Side-chain substitutions in a minibinder against a bacterial pyridoxamine 5'-phosphate oxidase family protein

The surface covered by the binder centred on a short, partly hydrophobic helix of the target, bordered by strands and loops bearing polar and charged side chains. The target was a bacterial pyridoxamine 5'-phosphate oxidase family protein, and the 66-residue minibinder faced it with the first two of its three helices. All structures and binding effects described here were computed, not measured.

Target sequence: MLSDAQYPAANLNPHECWKLLGGTTQGRLAVSVHNKPDIFPVEFHAQNGKILVRTPQGEMLVELTINPSVAFEANGRSETSAWTVVVQGTARELQNWSEIDTAEQKAQRPWTPTAKGSFVEIVPTGITGRRRPIYAQEDAQE

Starting binder: DREKIRQLAKVLARYYLSRVRNGKEDTDLTRFMDKFERYFSDSGFSEDEIKEILSLFLARVEAAMQ

Modelled complex:
Amino acid sequence: MLSDAQYPAANLNPHECWKLLGGTTQGRLAVSVHNKPDIFPVEFHAQNGKILVRTPQGEMLVELTINPSVAFEANGRSETSAWTVVVQGTARELQNWSEIDTAEQKAQRPWTPTAKGSFVEIVPTGITGRRRPIYAQEDAQE
Amino acid sequence: DREKIRQLAKVLARYYLSRVRNGKEDTDLTRFMDKFERYFSDSGFSEDEIKEILSLFLARVEAAMQ
Repeated sequence: MLSDAQYPAANLNPHECWKLLGGTTQGRLAVSVHNKPDIFPVEFHAQNGKILVRTPQGEMLVELTINPSVAFEANGRSETSAWTVVVQGTARELQNWSEIDTAEQKAQRPWTPTAKGSFVEIVPTGITGRRRPIYAQEDAQE
Repeated sequence: DREKIRQLAKVLARYYLSRVRNGKEDTDLTRFMDKFERYFSDSGFSEDEIKEILSLFLARVEAAMQ
């Protein structure tokens, strides 16, 4: 009987999800207005149980101001597995310098040095994640 | 909600001006406003609310272009 690590994807608990999110900075933010979805690539930092997003995209900011209910997704991979984490939550644009400065100073990794962007904070209402094997090491050693 | 109306006008003006500054093709003001008038209507804003958003938007764009 084959192990779960070789074939079926495994659900990740929330702690594992947050740990994986903490190790990457690129993701996607999904927004919607009246059942019309959009997806935007975003730079993000996950820390303190929240997601901080930086984006230059003005259309996304319009959409999330109308409907702050969003979904966030990030993924990554190693030589032996791939993972995906989805966070549902409520988004708001950070408006004042004090909030922005706090968000920048508490980042565990520096933001990409781009000149301009807006910051959006996502407060989670749910987090799910899955991990699946890509090339199991036992198979590769055959 | 008046706070949401003001915020939308502010965000929309920033978005439009950014596109103008970056030389984007879709900077025809009438077409831009028509797009978002429809978008706000689909989002459940009333005609009066949409007029206020777009009026505040235009005021912000005009001020920025002086």

Each step modified the reference, meaning the best design up to that point, and was compared with it. Residues belong to the binder unless assigned to the target.

1. The first step changed Q to S at position 7, V to F at 11, Y to T at 15 and Y to H at 39. The originals touched, respectively, target T65, L61/V62, G58/E59 and V33/E63. The predicted verdict was reduced binding. No reliable pose emerged, so no substitution could be singled out, and the starting design remained the reference.

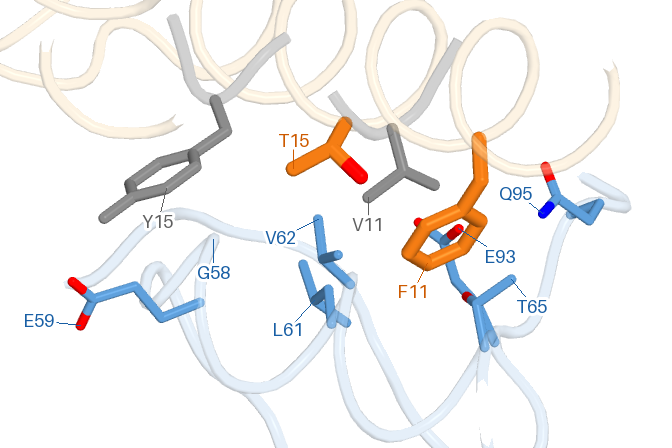
Substitutions V to F at 11 and Y to T at 15 near target G58, E59, L61 and V62, with old side chains gray, new ones orange and target residues blue. In every panel, a dashed line is a polar contact in that particular model; only those that persist from model to model count as bonds in the text.

2. The substitutions were V to E at position 11, F to Y at 36, Y to L at 39 and F to Y at 40. F36 had rested on target V62, and F40 on target I66. Following these changes, the target was expected to be bound about as well as by the reference, which was retained. E11 still lay against target L61 and V62, probably through its methylene groups, despite the like charge of target E93. Both tyrosines preserved the earlier packing, while L39 lost a hydrogen bond to target E63 but reached target I66.

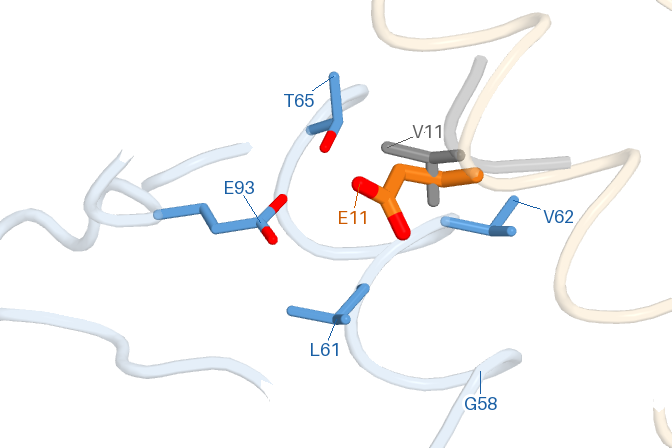
V to E at 11, beside target L61, V62 and E93.

3. Y to W at position 15, which lay over target G58 and E59, was paired with E to D at 62, which had no steady contact. Against the reference, predicted binding was stronger, and both were carried forward. W15 spanned target Q57, G58, E59 and V62, and R14 gained a hydrogen bond to target Q57, although K35 and F36 lost contacts. The broad indole plausibly suited the flat patch left by the target's glycine, but its effect was not isolated.

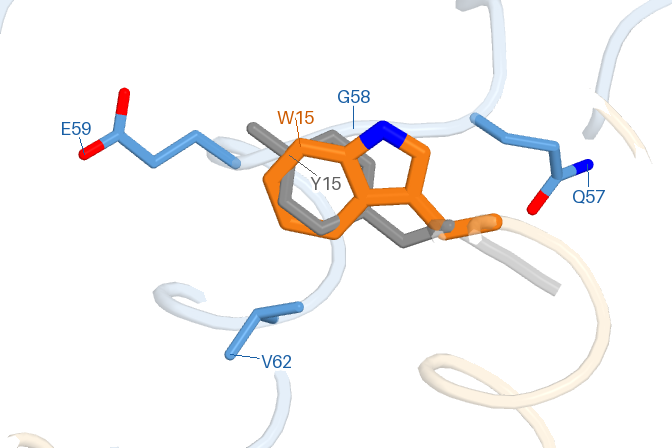
Y to W at 15, with target Q57, G58, E59 and V62.

4. L to F at position 8 accompanied D to E at 42. L8 had nestled against target T65 and I66, whereas D42 only grazed target H34. The computed verdict was greatly reduced binding, and the pair was discarded. No dependable pose was found; a rigid ring may have fitted poorly in the leucine's place.

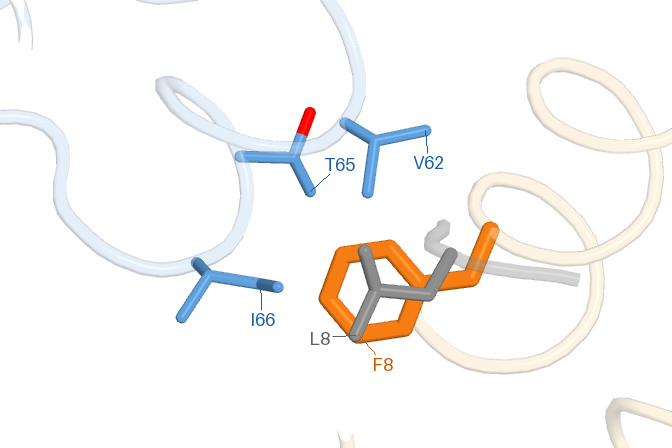
L to F at 8, near target V62, T65 and I66.

5. L to M at position 8 was combined with F to W at 45, a loop residue that also touched target I66. The target was predicted to be bound far worse than by the reference, which stayed unchanged. The pose was again uncertain. With step 4, this suggested a shape-sensitive fit around target I66, although L8 was never changed alone.

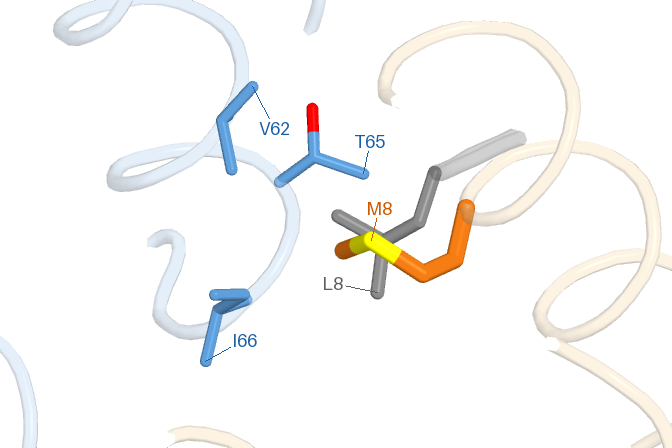
L to M at 8, near target V62, T65 and I66.

6. This step changed D to E at position 28, away from the interface, and S to V at 43, which had brushed target V33 and H34. Relative to the reference, modelled binding was stronger, and both were kept. V43 now sat against those two target residues, while E28 made no lasting contact. A small hydrocarbon side chain filling this edge was the likeliest explanation.

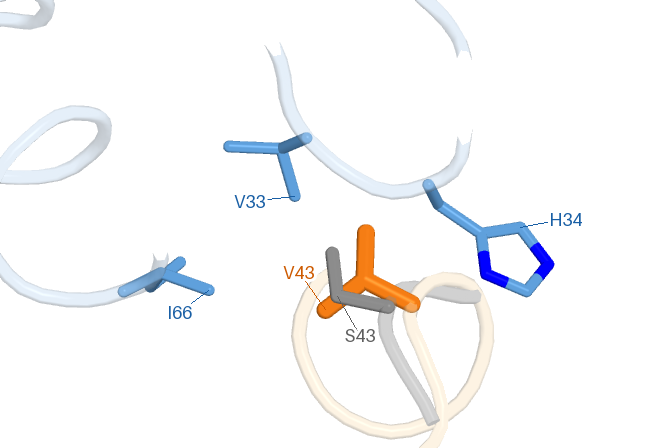
S to V at 43, with target V33, H34 and I66.

7. Q to V at position 7 was made with W to L at 15. Q7 had touched target T65 and hydrogen-bonded to target E93 and Q95, and W15 had covered the patch around target G58. The predicted verdict was sharply reduced binding, so neither was adopted. V7 kept only the packing, L15 scarcely reached target G58, and R14 lost its hold on target Q57 and S118. Lost aromatic coverage and lost hydrogen bonds probably both contributed.

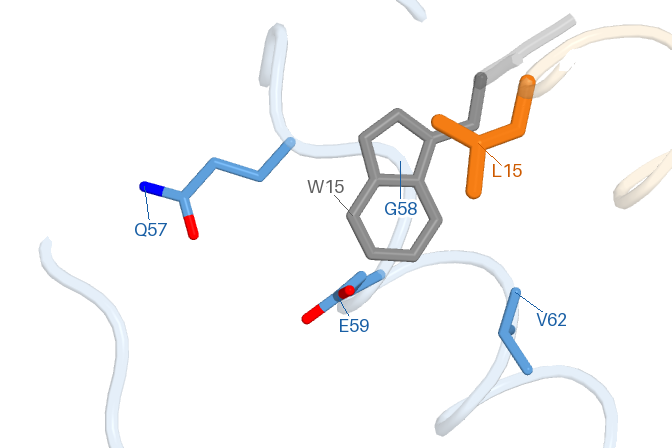
W to L at 15, with target Q57, G58, E59 and V62.

8. The substitutions were K to E at position 10, R to Q at 14, D to G at 42 and V to F at 43. K10 had hydrogen-bonded to target Q95, R14 had bonded to target Q57 and S118 and formed a salt bridge with target E93, and the other two lay by target H34. The target was expected to be bound much worse than by the reference, and the set was dropped. The complex could not be modelled confidently, but removing positive charge near target E93 was one plausible cause.

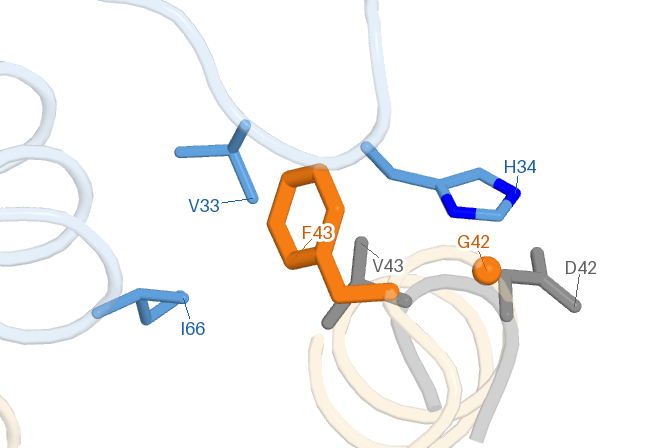
V to F at 43 and D to G at 42, near target V33, H34 and I66.

9. This step changed L to A at position 12, R to Y at 14, F to I at 40 and F to H at 45. Besides the polar network of R14, it involved light contacts of L12 with target V62 and F40 with target I66, and firmer packing of F45 on target I66. Against the reference, predicted binding was far weaker, and nothing was kept. No trustworthy pose remained. Tyrosine could not supply the salt bridge, though the other substitutions may also have mattered.

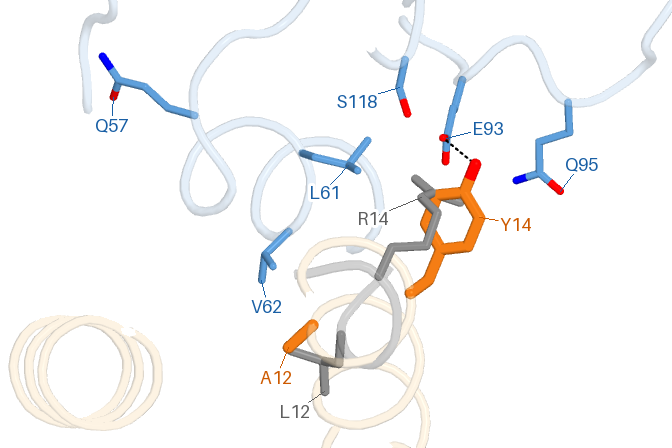
R to Y at 14 and L to A at 12, near target Q57, V62, E93 and S118.

10. F to L at position 36, which just reached target V62, was paired with Y to V at 39, which now lay on target I66. The computed verdict was much reduced binding, and the reference stood. The binder could not be placed reliably. Since leucine had been tolerated at 39 in step 2, valine may have been too short or less suited to the helix.

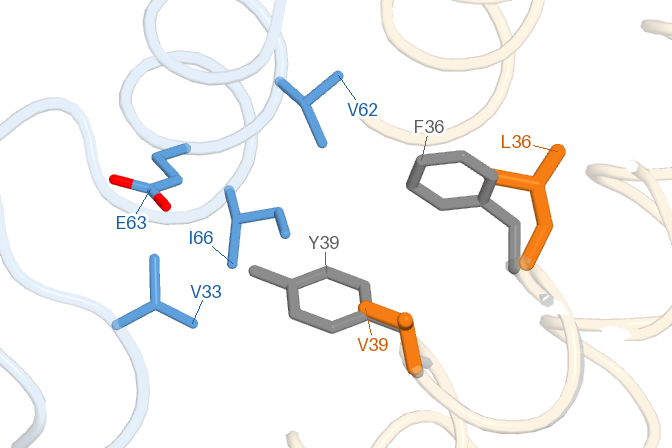
Y to V at 39 and F to L at 36, overlaid on the reference pose near target V33, V62, E63 and I66.

11. The substitutions were R to L at position 19, V to I at 20, K to A at 24 and E to D at 47, none of which touched the target steadily. Following them, the target was predicted to be bound better, and this design became the reference. The new residues also stayed clear of the target, so contacts did not explain the gain.

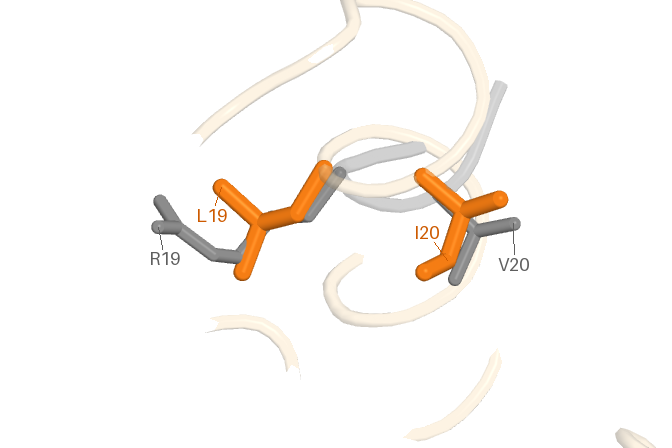
R to L at 19 and V to I at 20, with no target residue close enough to draw.

12. This step changed K to M at position 4, V to S at 11, W to N at 15 and R to Q at 21. K4 had hydrogen-bonded to the backbone of target I66, V11 and W15 had shared target V62, and R21 had no steady partner. Compared with the reference, modelled binding was far weaker, and the set was rejected. No firm pose emerged; small polar residues at 11 and 15 probably left the target helix poorly covered.

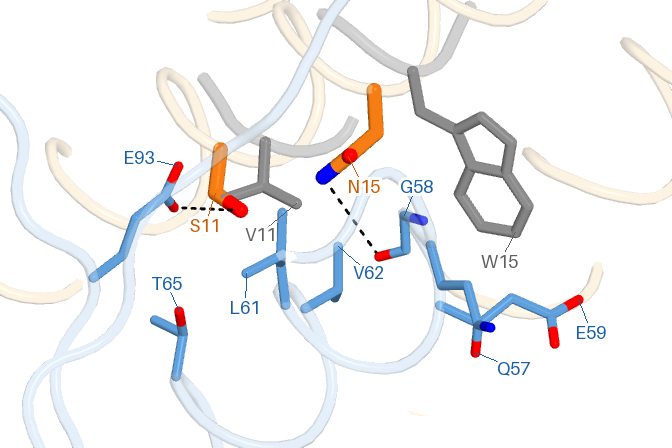
W to N at 15 and V to S at 11, near target G58, E59, L61 and V62.

13. F to Q at position 36, a marginal neighbour of target V62, accompanied E to S at 52, outside the interface. The predicted verdict was essentially unchanged binding, and the reference was retained. Neither new residue held a contact, but F40 now reached target V62, perhaps compensating. The apparent dispensability of F36 cast further suspicion on V39 in step 10.

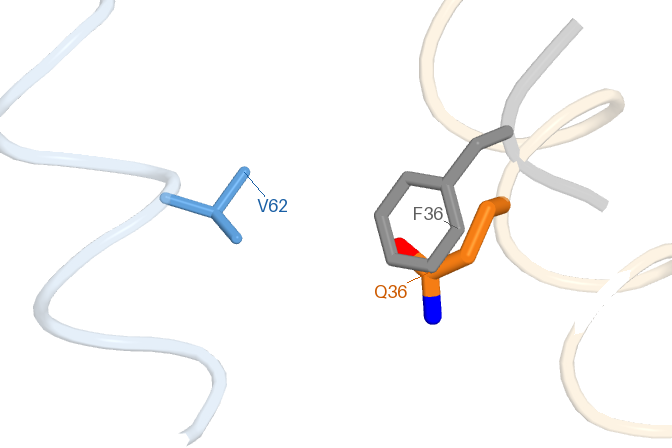
F to Q at 36, beside target V62.

14. K to L at position 4, which had packed and hydrogen-bonded against target I66, was combined with E to D at the noncontacting position 37. The target was expected to be bound about as well as before, and neither was adopted. L4 leaned on target T65 instead, possibly offsetting the lost bond.

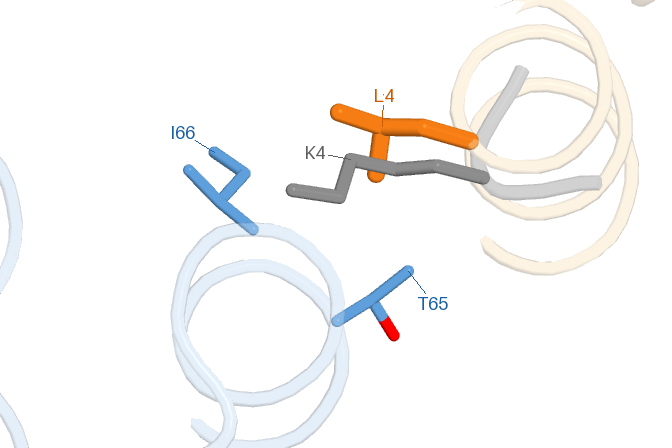
K to L at 4, with target T65 and I66.

15. The substitutions were Q to G at position 7, S to R at 18, F to L at 36 and F to Q at 45. The originals met, respectively, target T65/E93, Q57, V62 (lightly) and I66. Against the reference, computed binding was much weaker, and all were discarded. The pose was unresolved, but glycine may have loosened the first helix while glutamine removed hydrophobic cover from target I66.

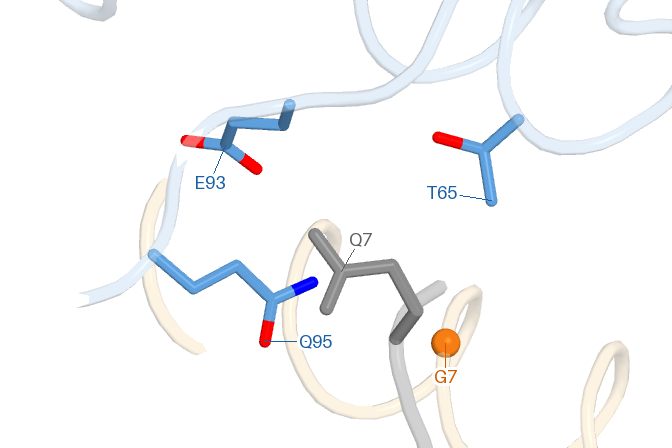
Q to G at 7, near target T65, E93 and Q95.

16. This step changed K to Y at position 4, Q to T at 7, R to S at 14 and V to L at 43. The first three had supplied hydrogen bonds along the first helix, and V43 had lain on target V33 and H34. The predicted verdict was greatly reduced binding, leaving the reference in place. No credible pose was obtained. As in steps 8 and 9, loss of R14 was a likely but unisolated contributor.

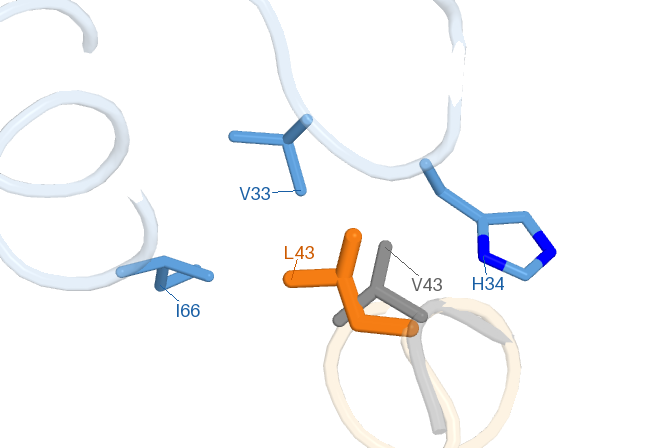
V to L at 43, overlaid on the reference pose near target V33, H34 and I66.

17. The substitutions were K to R at position 4, Y to E at 39, D to Q at 42 and F to L at 45. K4, Y39 and F45 had all touched target I66, and the backbone of D42 had hydrogen-bonded to target H34. The target was predicted to be bound far worse than by the reference, so none was kept. Q42 preserved the backbone bond, but R4 only skimmed the target, L45 lost contact, and E39 approached the like-charged target E59. Uncovering target I66 and adding repulsion probably outweighed new packing by L12 and F36 on target V62.

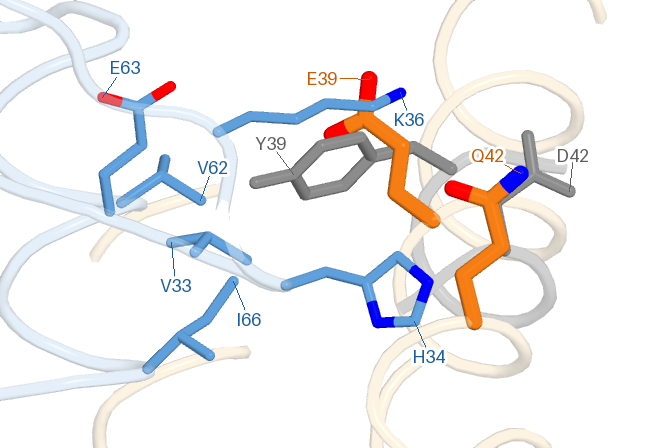
Y to E at 39 and D to Q at 42, with target V33, H34, E63 and I66.

18. D to S at position 1, which had no steady contact, was paired with K to L at 4, beside target I66. Relative to the reference, predicted binding was roughly equivalent, and the reference stood. L4 again met target T65, while Q7 lost its contacts with target T65 and E93. With step 14, this suggested that the hydrogen bonds of K4 and Q7 were not essential.

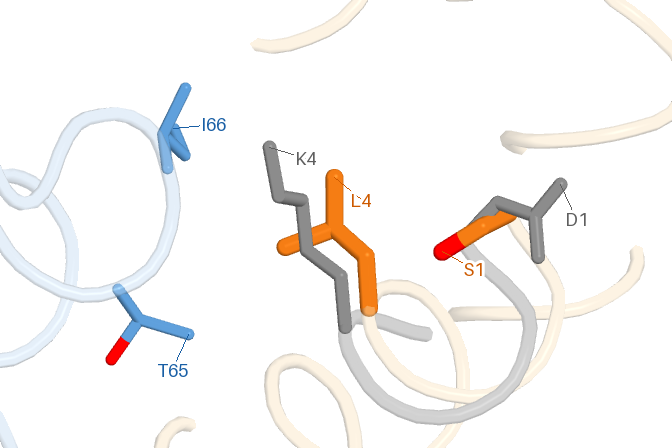
K to L at 4 and D to S at 1, with target T65 and I66.

The best design overall came from step 11 and also carried the substitutions of steps 3 and 6. Its interface was modelled confidently, and its predicted binding was far better than that of the starting design.

Final binder: DREKIRQLAKVLARWYLSLIRNGAEDTELTRFMDKFERYFSDVGFSDDEIKEILSLFLARVDAAMQ

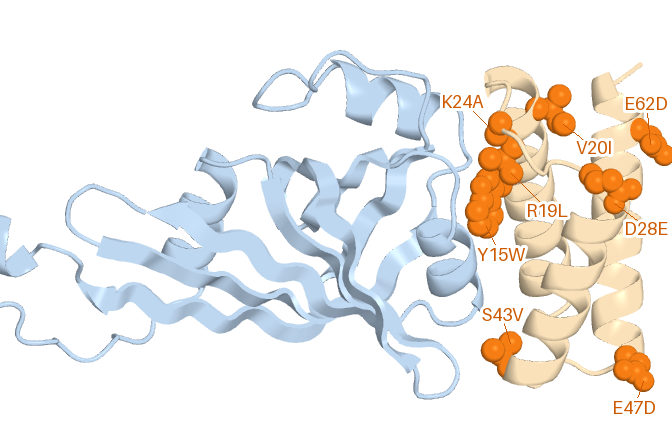
The final complex, with the target pale blue, the binder pale orange and side chains differing from the start as orange spheres.

Although the substitutions always came in groups, the predictions favored a consistent arrangement. The target helix was best covered by a broad aromatic at position 15 over G58, leucine at 8 against T65 and I66, and large hydrophobic side chains at 39, 40 and 45 around I66. Valine at 11 lay on target L61 and V62, though glutamate was tolerated there. At the edges, the predictions favored arginine at 14, linking target Q57, E93 and S118, and a compact valine at 43 against target V33 and H34. Positions 4 and 36 were more permissive. Predicted binding fell in designs that shrank residue 15, replaced L8, R14 or F45, or put a short or acidic side chain at 39.